Designing a minibinder against CGI-121

We start with a 79-residue helical minibinder that rests its third and fourth helices against the kinase binding protein CGI-121 from Methanospirillum. Each binding outcome here, like each structure, comes from computation rather than measurement.

The target sequence: MKNDAIQSEVHQVRFHVTENKDFLQKLRALGKKSKCSLICVDRNSVAGRRHVEAALHFAFRSFKSDSPISRSLEVESLLYAAGTRQTGLIGPFGVKPGENECYLCLIPPSDEAEKELHEFMDFVDHENWEEISSEKLQCLQKLFGISENELQITGIERITDLVLERVALLNINR

The starting binder: MGLEELLEKAREVFARYARGLTPEARRELEEILDDAIEVRKRTGDNAKAYEVFKEFLSKAKRIDPDLYHDIIETIIEYG

The predicted pose of the binder on its target:
Amino acid sequence: MKNDAIQSEVHQVRFHVTENKDFLQKLRALGKKSKCSLICVDRNSVAGRRHVEAALHFAFRSFKSDSPISRSLEVESLLYAAGTRQTGLIGPFGVKPGENECYLCLIPPSDEAEKELHEFMDFVDHENWEEISSEKLQCLQKLFGISENELQITGIERITDLVLERVALLNINR
Amino acid sequence: MGLEELLEKAREVFARYARGLTPEARRELEEILDDAIEVRKRTGDNAKAYEVFKEFLSKAKRIDPDLYHDIIETIIEYG
Repeated sequence: MKNDAIQSEVHQVRFHVTENKDFLQKLRALGKKSKCSLICVDRNSVAGRRHVEAALHFAFRSFKSDSPISRSLEVESLLYAAGTRQTGLIGPFGVKPGENECYLCLIPPSDEAEKELHEFMDFVDHENWEEISSEKLQCLQKLFGISENELQITGIERITDLVLERVALLNINR
Repeated sequence: MGLEELLEKAREVFARYARGLTPEARRELEEILDDAIEVRKRTGDNAKAYEVFKEFLSKAKRIDPDLYHDIIETIIEYG
């Protein structure tokens, strides 16, 4: 129980996707070669780094306890990030055709994978992705069902906690 | 199983905040949390206990946002 800590590394990346299937196959092949799971979580669909970390934590623990919702850590991580048990609803949280900004997760960290990822991804870890614009706030409210009343009661600055409540409650109510 | 242990951890976090709350707020939050714990123990019904626990979270976020934050972090870390 106390030794269930996940070993992961999370980067901020930009990249171009022509076809989702081809891109995801490339990531899977690289992950298999490097013996790590590679997960891309859309920047605009999550509240920030803590949200991604919580999702990875729950997904990893789900597999360690032999009770996963899905068959892969990659899909499981997106399910927890989205706060849903329905794989059909995780599309907004993953990669899309065109330009992507994602939290790139390596589980466990891999220098070999990271080197190859640099060949087709721009690593922008220096950028502040924790800022939540009004446009992103509205997106998070829609994605996570956060009403104007709830936001008004708690305060705009607490949007991350409100989102994390939804994510964390998926784990409780399983 | 997991929810009962989580609720006990939430009570431990709440205890750290209790002195800073008005007597009325402390009693209200404590009563709800104790009720969630009792429902889970008495019925074994996660859904019923969860609904009571959601009431606790709803009031905590209004009454003491720092308590609310620490409860959320506890759920994440413990779960």

The binder's L57, I72, I75 and I76 line the interface, mostly along the target helix that runs through L164, E165, A168 and I172. Around them, the binder's K61, D66 and E73 form salt bridges. We compare each mutant with the template, meaning the best design so far, which at first is this one.

We begin with Y50Q/P65E. Y50, in helix 3, lies against the target's L169 and I172, while P65, in helix 4, grazes its R158. The predicted interaction with the target suffers, so we keep the template. Q50 gives up L169 and hydrogen bonds to the target's N173, and E65 pairs with R158 but sits near the target's E157. That repulsion may offset the new salt bridge, though we cannot separate the two edits.

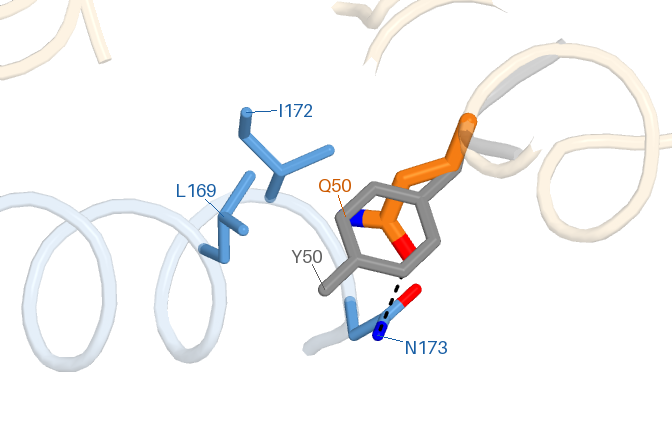
Y50Q beside the target's L169, I172 and N173, with the old side chain gray, the new one orange and target residues blue. In every panel, a dashed line is a polar contact in that particular model; some don't hold up in repeat predictions, and the text doesn't count them.

Now take L3F/K61Q. L3, in helix 1, only brushes the target's I172. K61, in helix 3, bridges the target's E150 and E165 and leans on L162, with the like-charged R166 nearby. Our model suggests that this pair greatly hinders recognition of the target. F3 settles against I172, but Q61 makes only a hydrogen bond to the target's T154. Removing a positive charge from between two acids is the likelier cause.

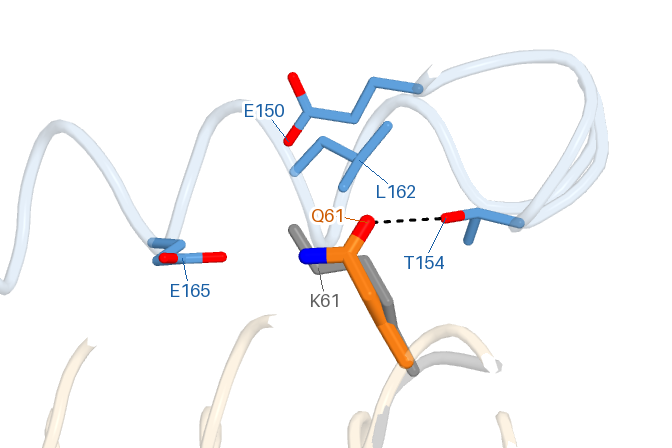
K61Q with the target's E150, T154, L162 and E165.

In L6M/R62K, the old L6 of helix 1 touches the target's I172, and R62 of helix 3 rests on its I153. Next to the template, this variant is predicted to bind about equally well, and we do not adopt it. Both contacts survive, presumably because methionine stays hydrophobic and lysine stays long and positive.

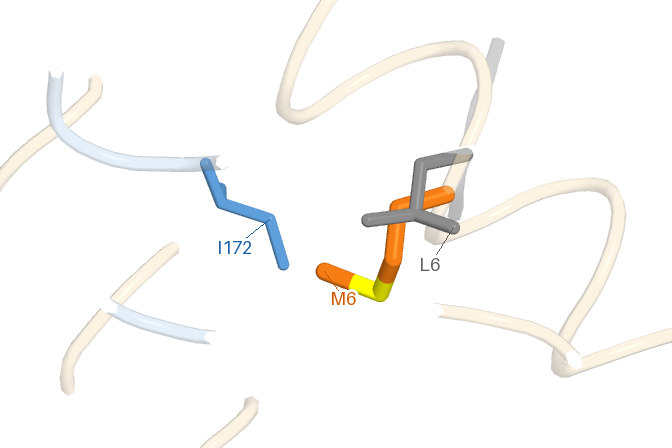
L6M next to the target's I172.

L6M/E77P combines that methionine, in place of the leucine on I172, with an edit to helix 4, where E77 skims the target's R50, H57 and R61. The modelled interaction suffers. P77 meets the target's H57 and F58 and makes a backbone hydrogen bond to R50. However, the binder's I75 leaves I172, and its I76 loses both A54 and a backbone bond to H57. Since L6M was tolerated before, we suspect that proline distorts the end of the helix.

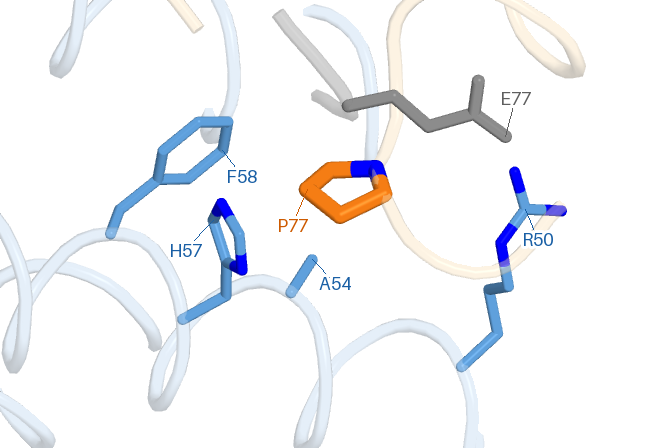
E77P among the target's R50, A54, H57 and F58.

K61I/I76M edits the lysine between the target's E150 and E165, together with the helix 4 isoleucine nestled against its A54, F58 and L164. Our model suggests that recognition is severely hindered. M76 keeps those neighbors and reaches the target's R50, though the backbone bond to H57 goes. I61 touches T154 and L162 but cannot form salt bridges, which again points toward the missing charge.

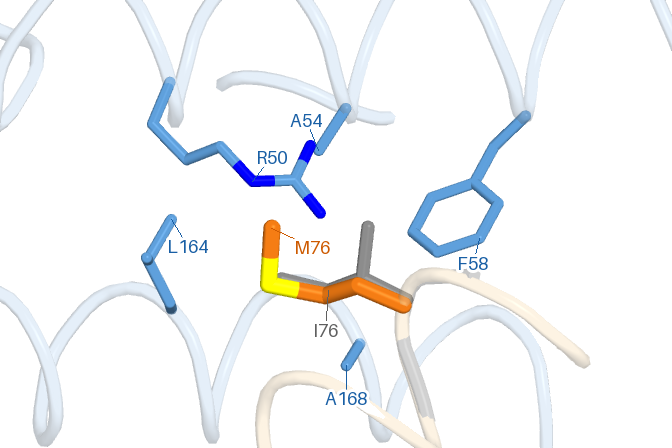
I76M with the target's R50, A54, F58, L164 and A168.

With R62L/E73A, we change the arginine on the target's I153 and the helix 4 glutamate paired with its R50. Predicted binding is far worse than the template's. L62 still covers I153, whereas A73 hardly reaches R50. The lost salt bridge is the more obvious explanation, although losing the charge at 62 could contribute.

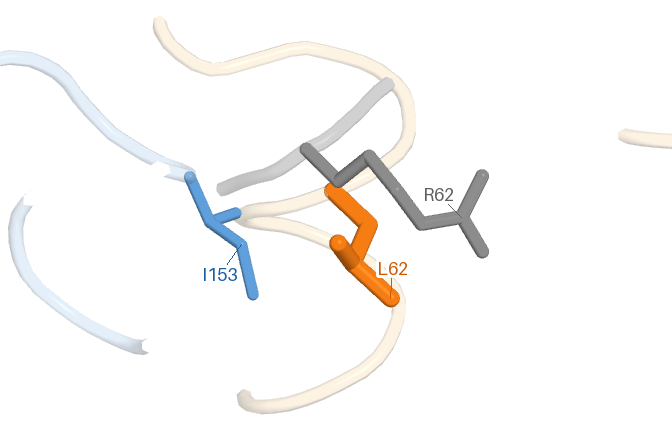
R62L against the target's I153.

Y68R/H69N alters two neighbors in helix 4. Y68 lies across the target's D161, L162 and E165, hydrogen bonding to E165 and the backbone of D161. H69 also touches and hydrogen bonds to D161. The computed interaction suffers badly. The model cannot place this mutant on the target with any certainty, so we have no reliable contacts to explain the result.

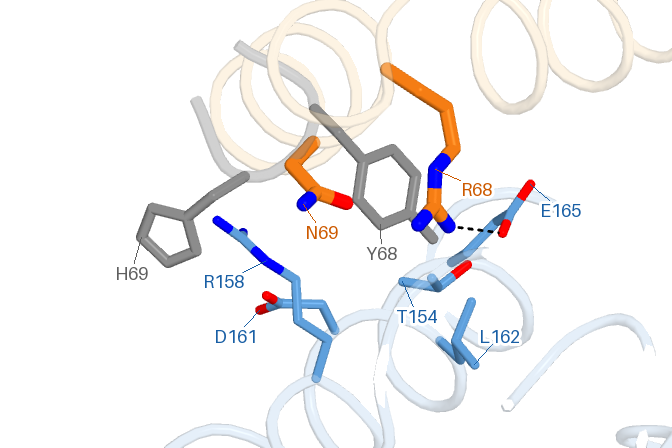
Y68R/H69N with the target's T154, R158, D161, L162 and E165.

Y78G/G79A takes us to the binder's C-terminus. Y78 has only glancing contact with the target's M1 and R61, and the backbone of G79 hydrogen bonds to its N171. Our model suggests that these edits strongly hinder recognition. A79 now meets the target's F58 and R61, while the binder's I72 loses L164 and its I75 loses A168 and I172. Moving the glycine may rearrange the tail and loosen the packing beside it.

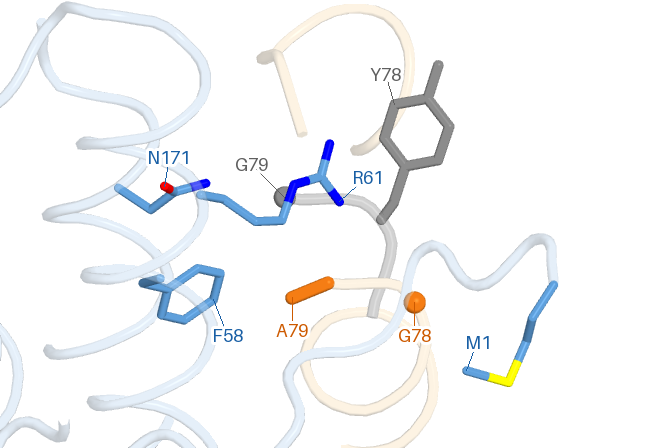
Y78G/G79A with the target's M1, F58, R61 and N171.

Consider E73D/I75V, both in helix 4. E73 pairs with the target's R50, and I75 sits on its A168 and I172. This variant is expected to bind about as well as the template, which stays in place. D73 keeps the salt bridge and V75 keeps both partners, so these positions seem to accept a shorter side chain of the same character.

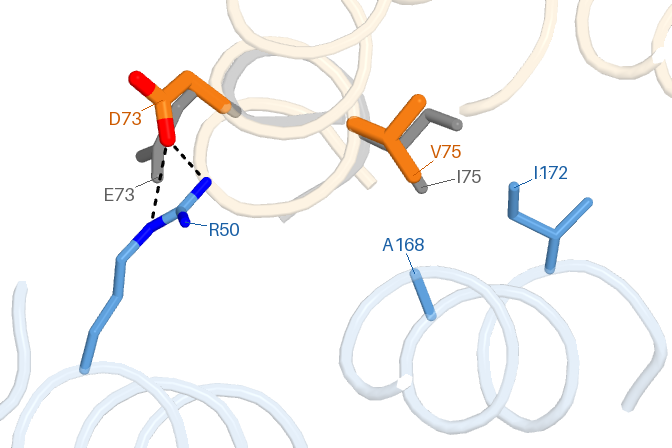
E73D/I75V with the target's R50, A168 and I172.

E77W/G79D replaces the glutamate that skirts the target's R50, H57 and R61, and the glycine bonded to its N171. The predicted interaction suffers. W77 spreads over the target's E53, A54 and H57, and D79 forms a salt bridge with R61. Yet the N171 bond disappears and the binder's I75 again leaves I172, so the additions may come at the expense of more useful contacts.

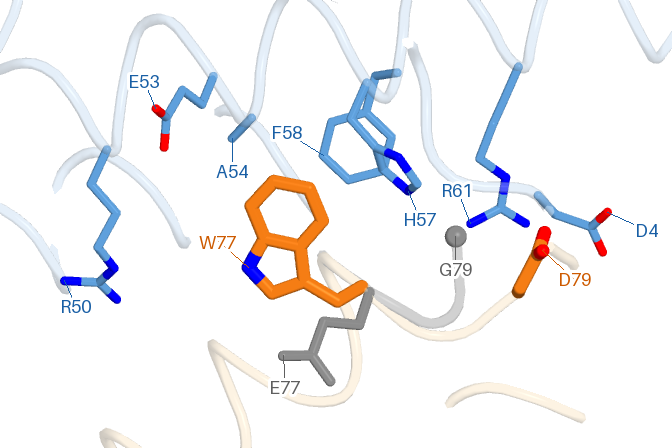
E77W/G79D with the target's D4, R50, E53, A54, H57, F58 and R61.

In E73K/G79A, we reverse the charge facing the target's R50 and replace the glycine at its N171. Our model suggests a large loss of recognition. K73 has almost no contact with R50, as we might expect of two positive side chains. A79 again turns to the target's F58 and R61, and the binder's I75 again loses A168 and I172. Either edit could be responsible.

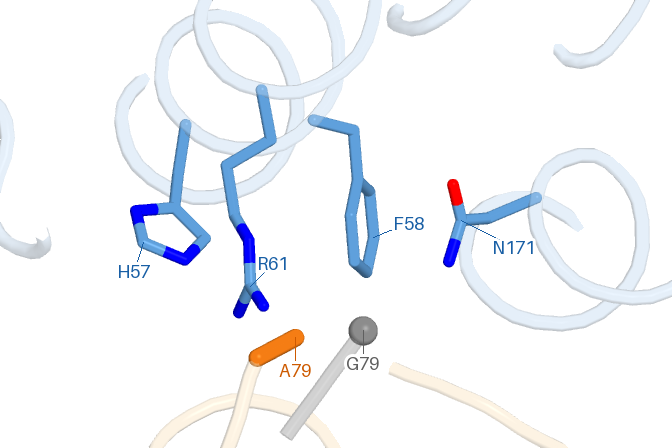
G79A with the target's H57, F58, R61 and N171.

Y50E/Y68H replaces two tyrosines, one on the target's L169 and I172, the other across its D161, L162 and E165. Next to the template, this variant is predicted to bind better, and it becomes our new template. E50 touches and hydrogen bonds to the target's N173, while H68 keeps contact with D161 and the hydrogen bond to E165. A smaller ring may suit this acidic patch. But Q50 also bonded to N173 in a mutant that fared worse, and the contacts do not tell us which edit helps.

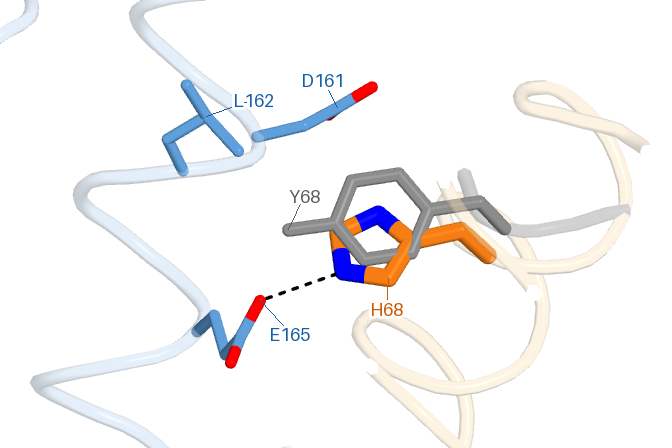
Y68H with the target's D161, L162 and E165.

On that background we try L21K/F53L. L21 sits in a loop with no lasting target contact, and F53, in helix 3, presses on the target's I172. The modelled interaction benefits, so we carry both edits forward. L53 stays on I172, and the binder's R40, from helix 2, now touches I172 and hydrogen bonds to the backbone of N171. The binder's I72 also gains D161, though L3 leaves I172 and I76 leaves L164. Perhaps the smaller leucine makes room for R40. K21 remains clear of the target, so any effect it has is probably indirect.

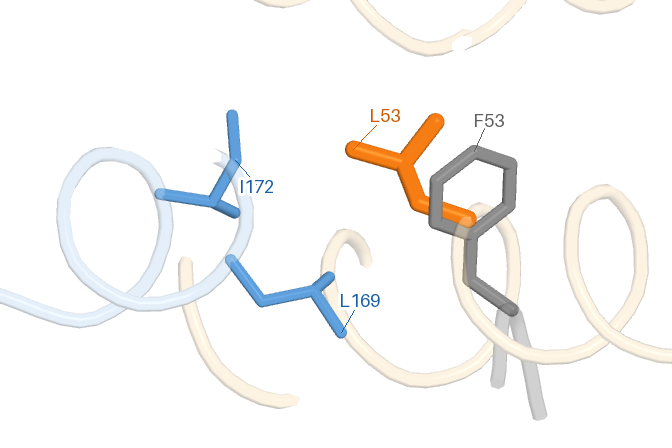
F53L near the target's L169 and I172.

E38R/E77R reverses two charges. E38, in helix 2, makes no consistent target contact. In the current template, E77 forms a salt bridge with the target's K2 and backbone hydrogen bonds with N3. Our model suggests that recognition is essentially unaffected, and the template stands. R38 stays off the target, and R77 merely grazes its H57 and R61. The contacts with the target's N-terminus therefore seem dispensable.

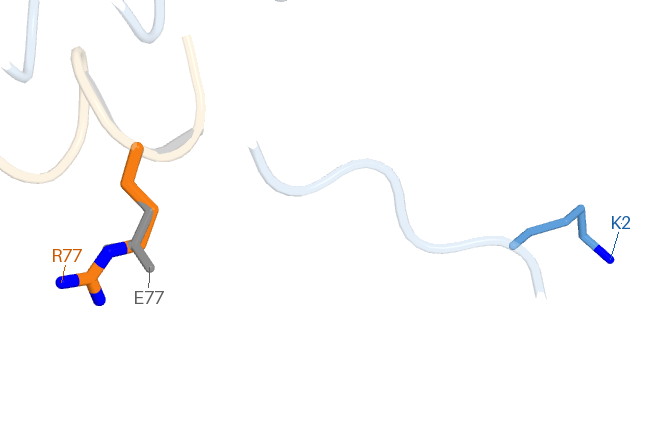
E77R with the target's K2.

R40E/K61Y edits the arginine bonded to the backbone of the target's N171 and I172, and the lysine bridging its E150 and E165. This variant is predicted to bind far worse than the template. E40 scarcely reaches the target. Y61 touches E150, T154, R158 and L162 and makes hydrogen bonds, but the lysine's salt bridges vanish, as does the one between the binder's D66 and R158. Extra packing apparently cannot replace what the two positive side chains supplied.

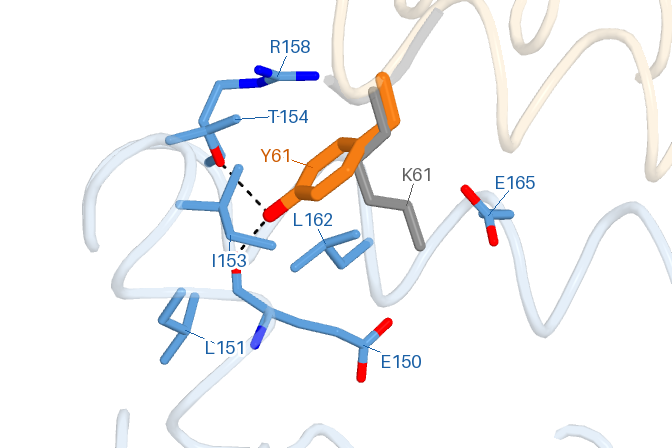
K61Y among the target's E150, L151, I153, T154, R158, L162 and E165.

L53Q/R62Q puts glutamine in place of the leucine on the target's I172 and the arginine on its I153. The computed interaction suffers, and we keep the template. Q53 still touches I172, but Q62 nearly loses I153. The binder's R40 lets go of N171 and I172, and its I75 leaves I172 too. A polar residue at 53 may unsettle this hydrophobic cluster, though the edit at 62 could share the blame.

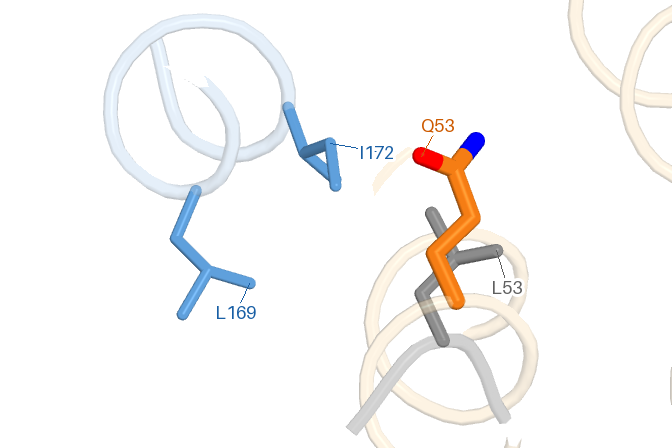
L53Q near the target's L169 and I172.

The best design overall carries L21K/Y50E/F53L/Y68H. Its interface is modelled with confidence, and it is predicted to bind far better than the starting design.

Its sequence is: MGLEELLEKAREVFARYARGKTPEARRELEEILDDAIEVRKRTGDNAKAEEVLKEFLSKAKRIDPDLHHDIIETIIEYG

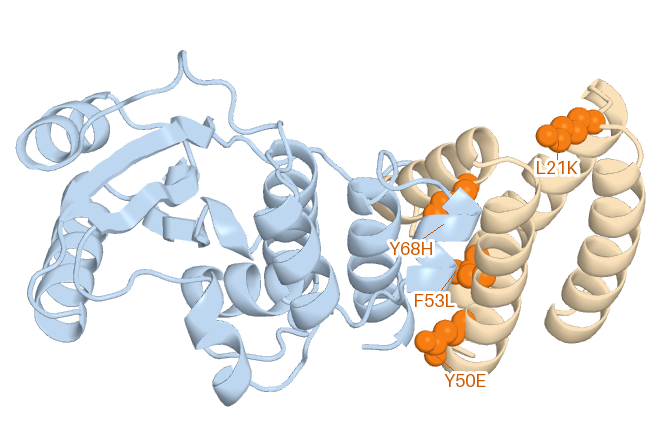
The final complex, with the target pale blue, the binder pale orange and side chains that differ from the start as orange spheres.

So what does this target want? The predictions favor an aliphatic strip, the binder's L53, L57, I72, I75 and I76, covering the target helix from L164 to I172 and the neighboring A54 and F58. Valine seems adequate at 75, but every mutant that pulls this position off I172 fares worse.

Around that strip, the predictions favor complementary charges: lysine at 61 for the target's E150 and E165, an acid at 73 for its R50, and D66 opposite its R158. They also favor histidines at 68 and 69 along the target's D161 and E165, glutamate at 50 by N173, arginine at 40 by the backbone of N171, and a long positive side chain at 62 over I153.

They weigh against neutralizing 61, removing the acid at 73, putting proline at 77 or replacing the terminal glycine. Because the edits come in pairs, each of these preferences remains an inference, and the firmest are those that recur across mutants.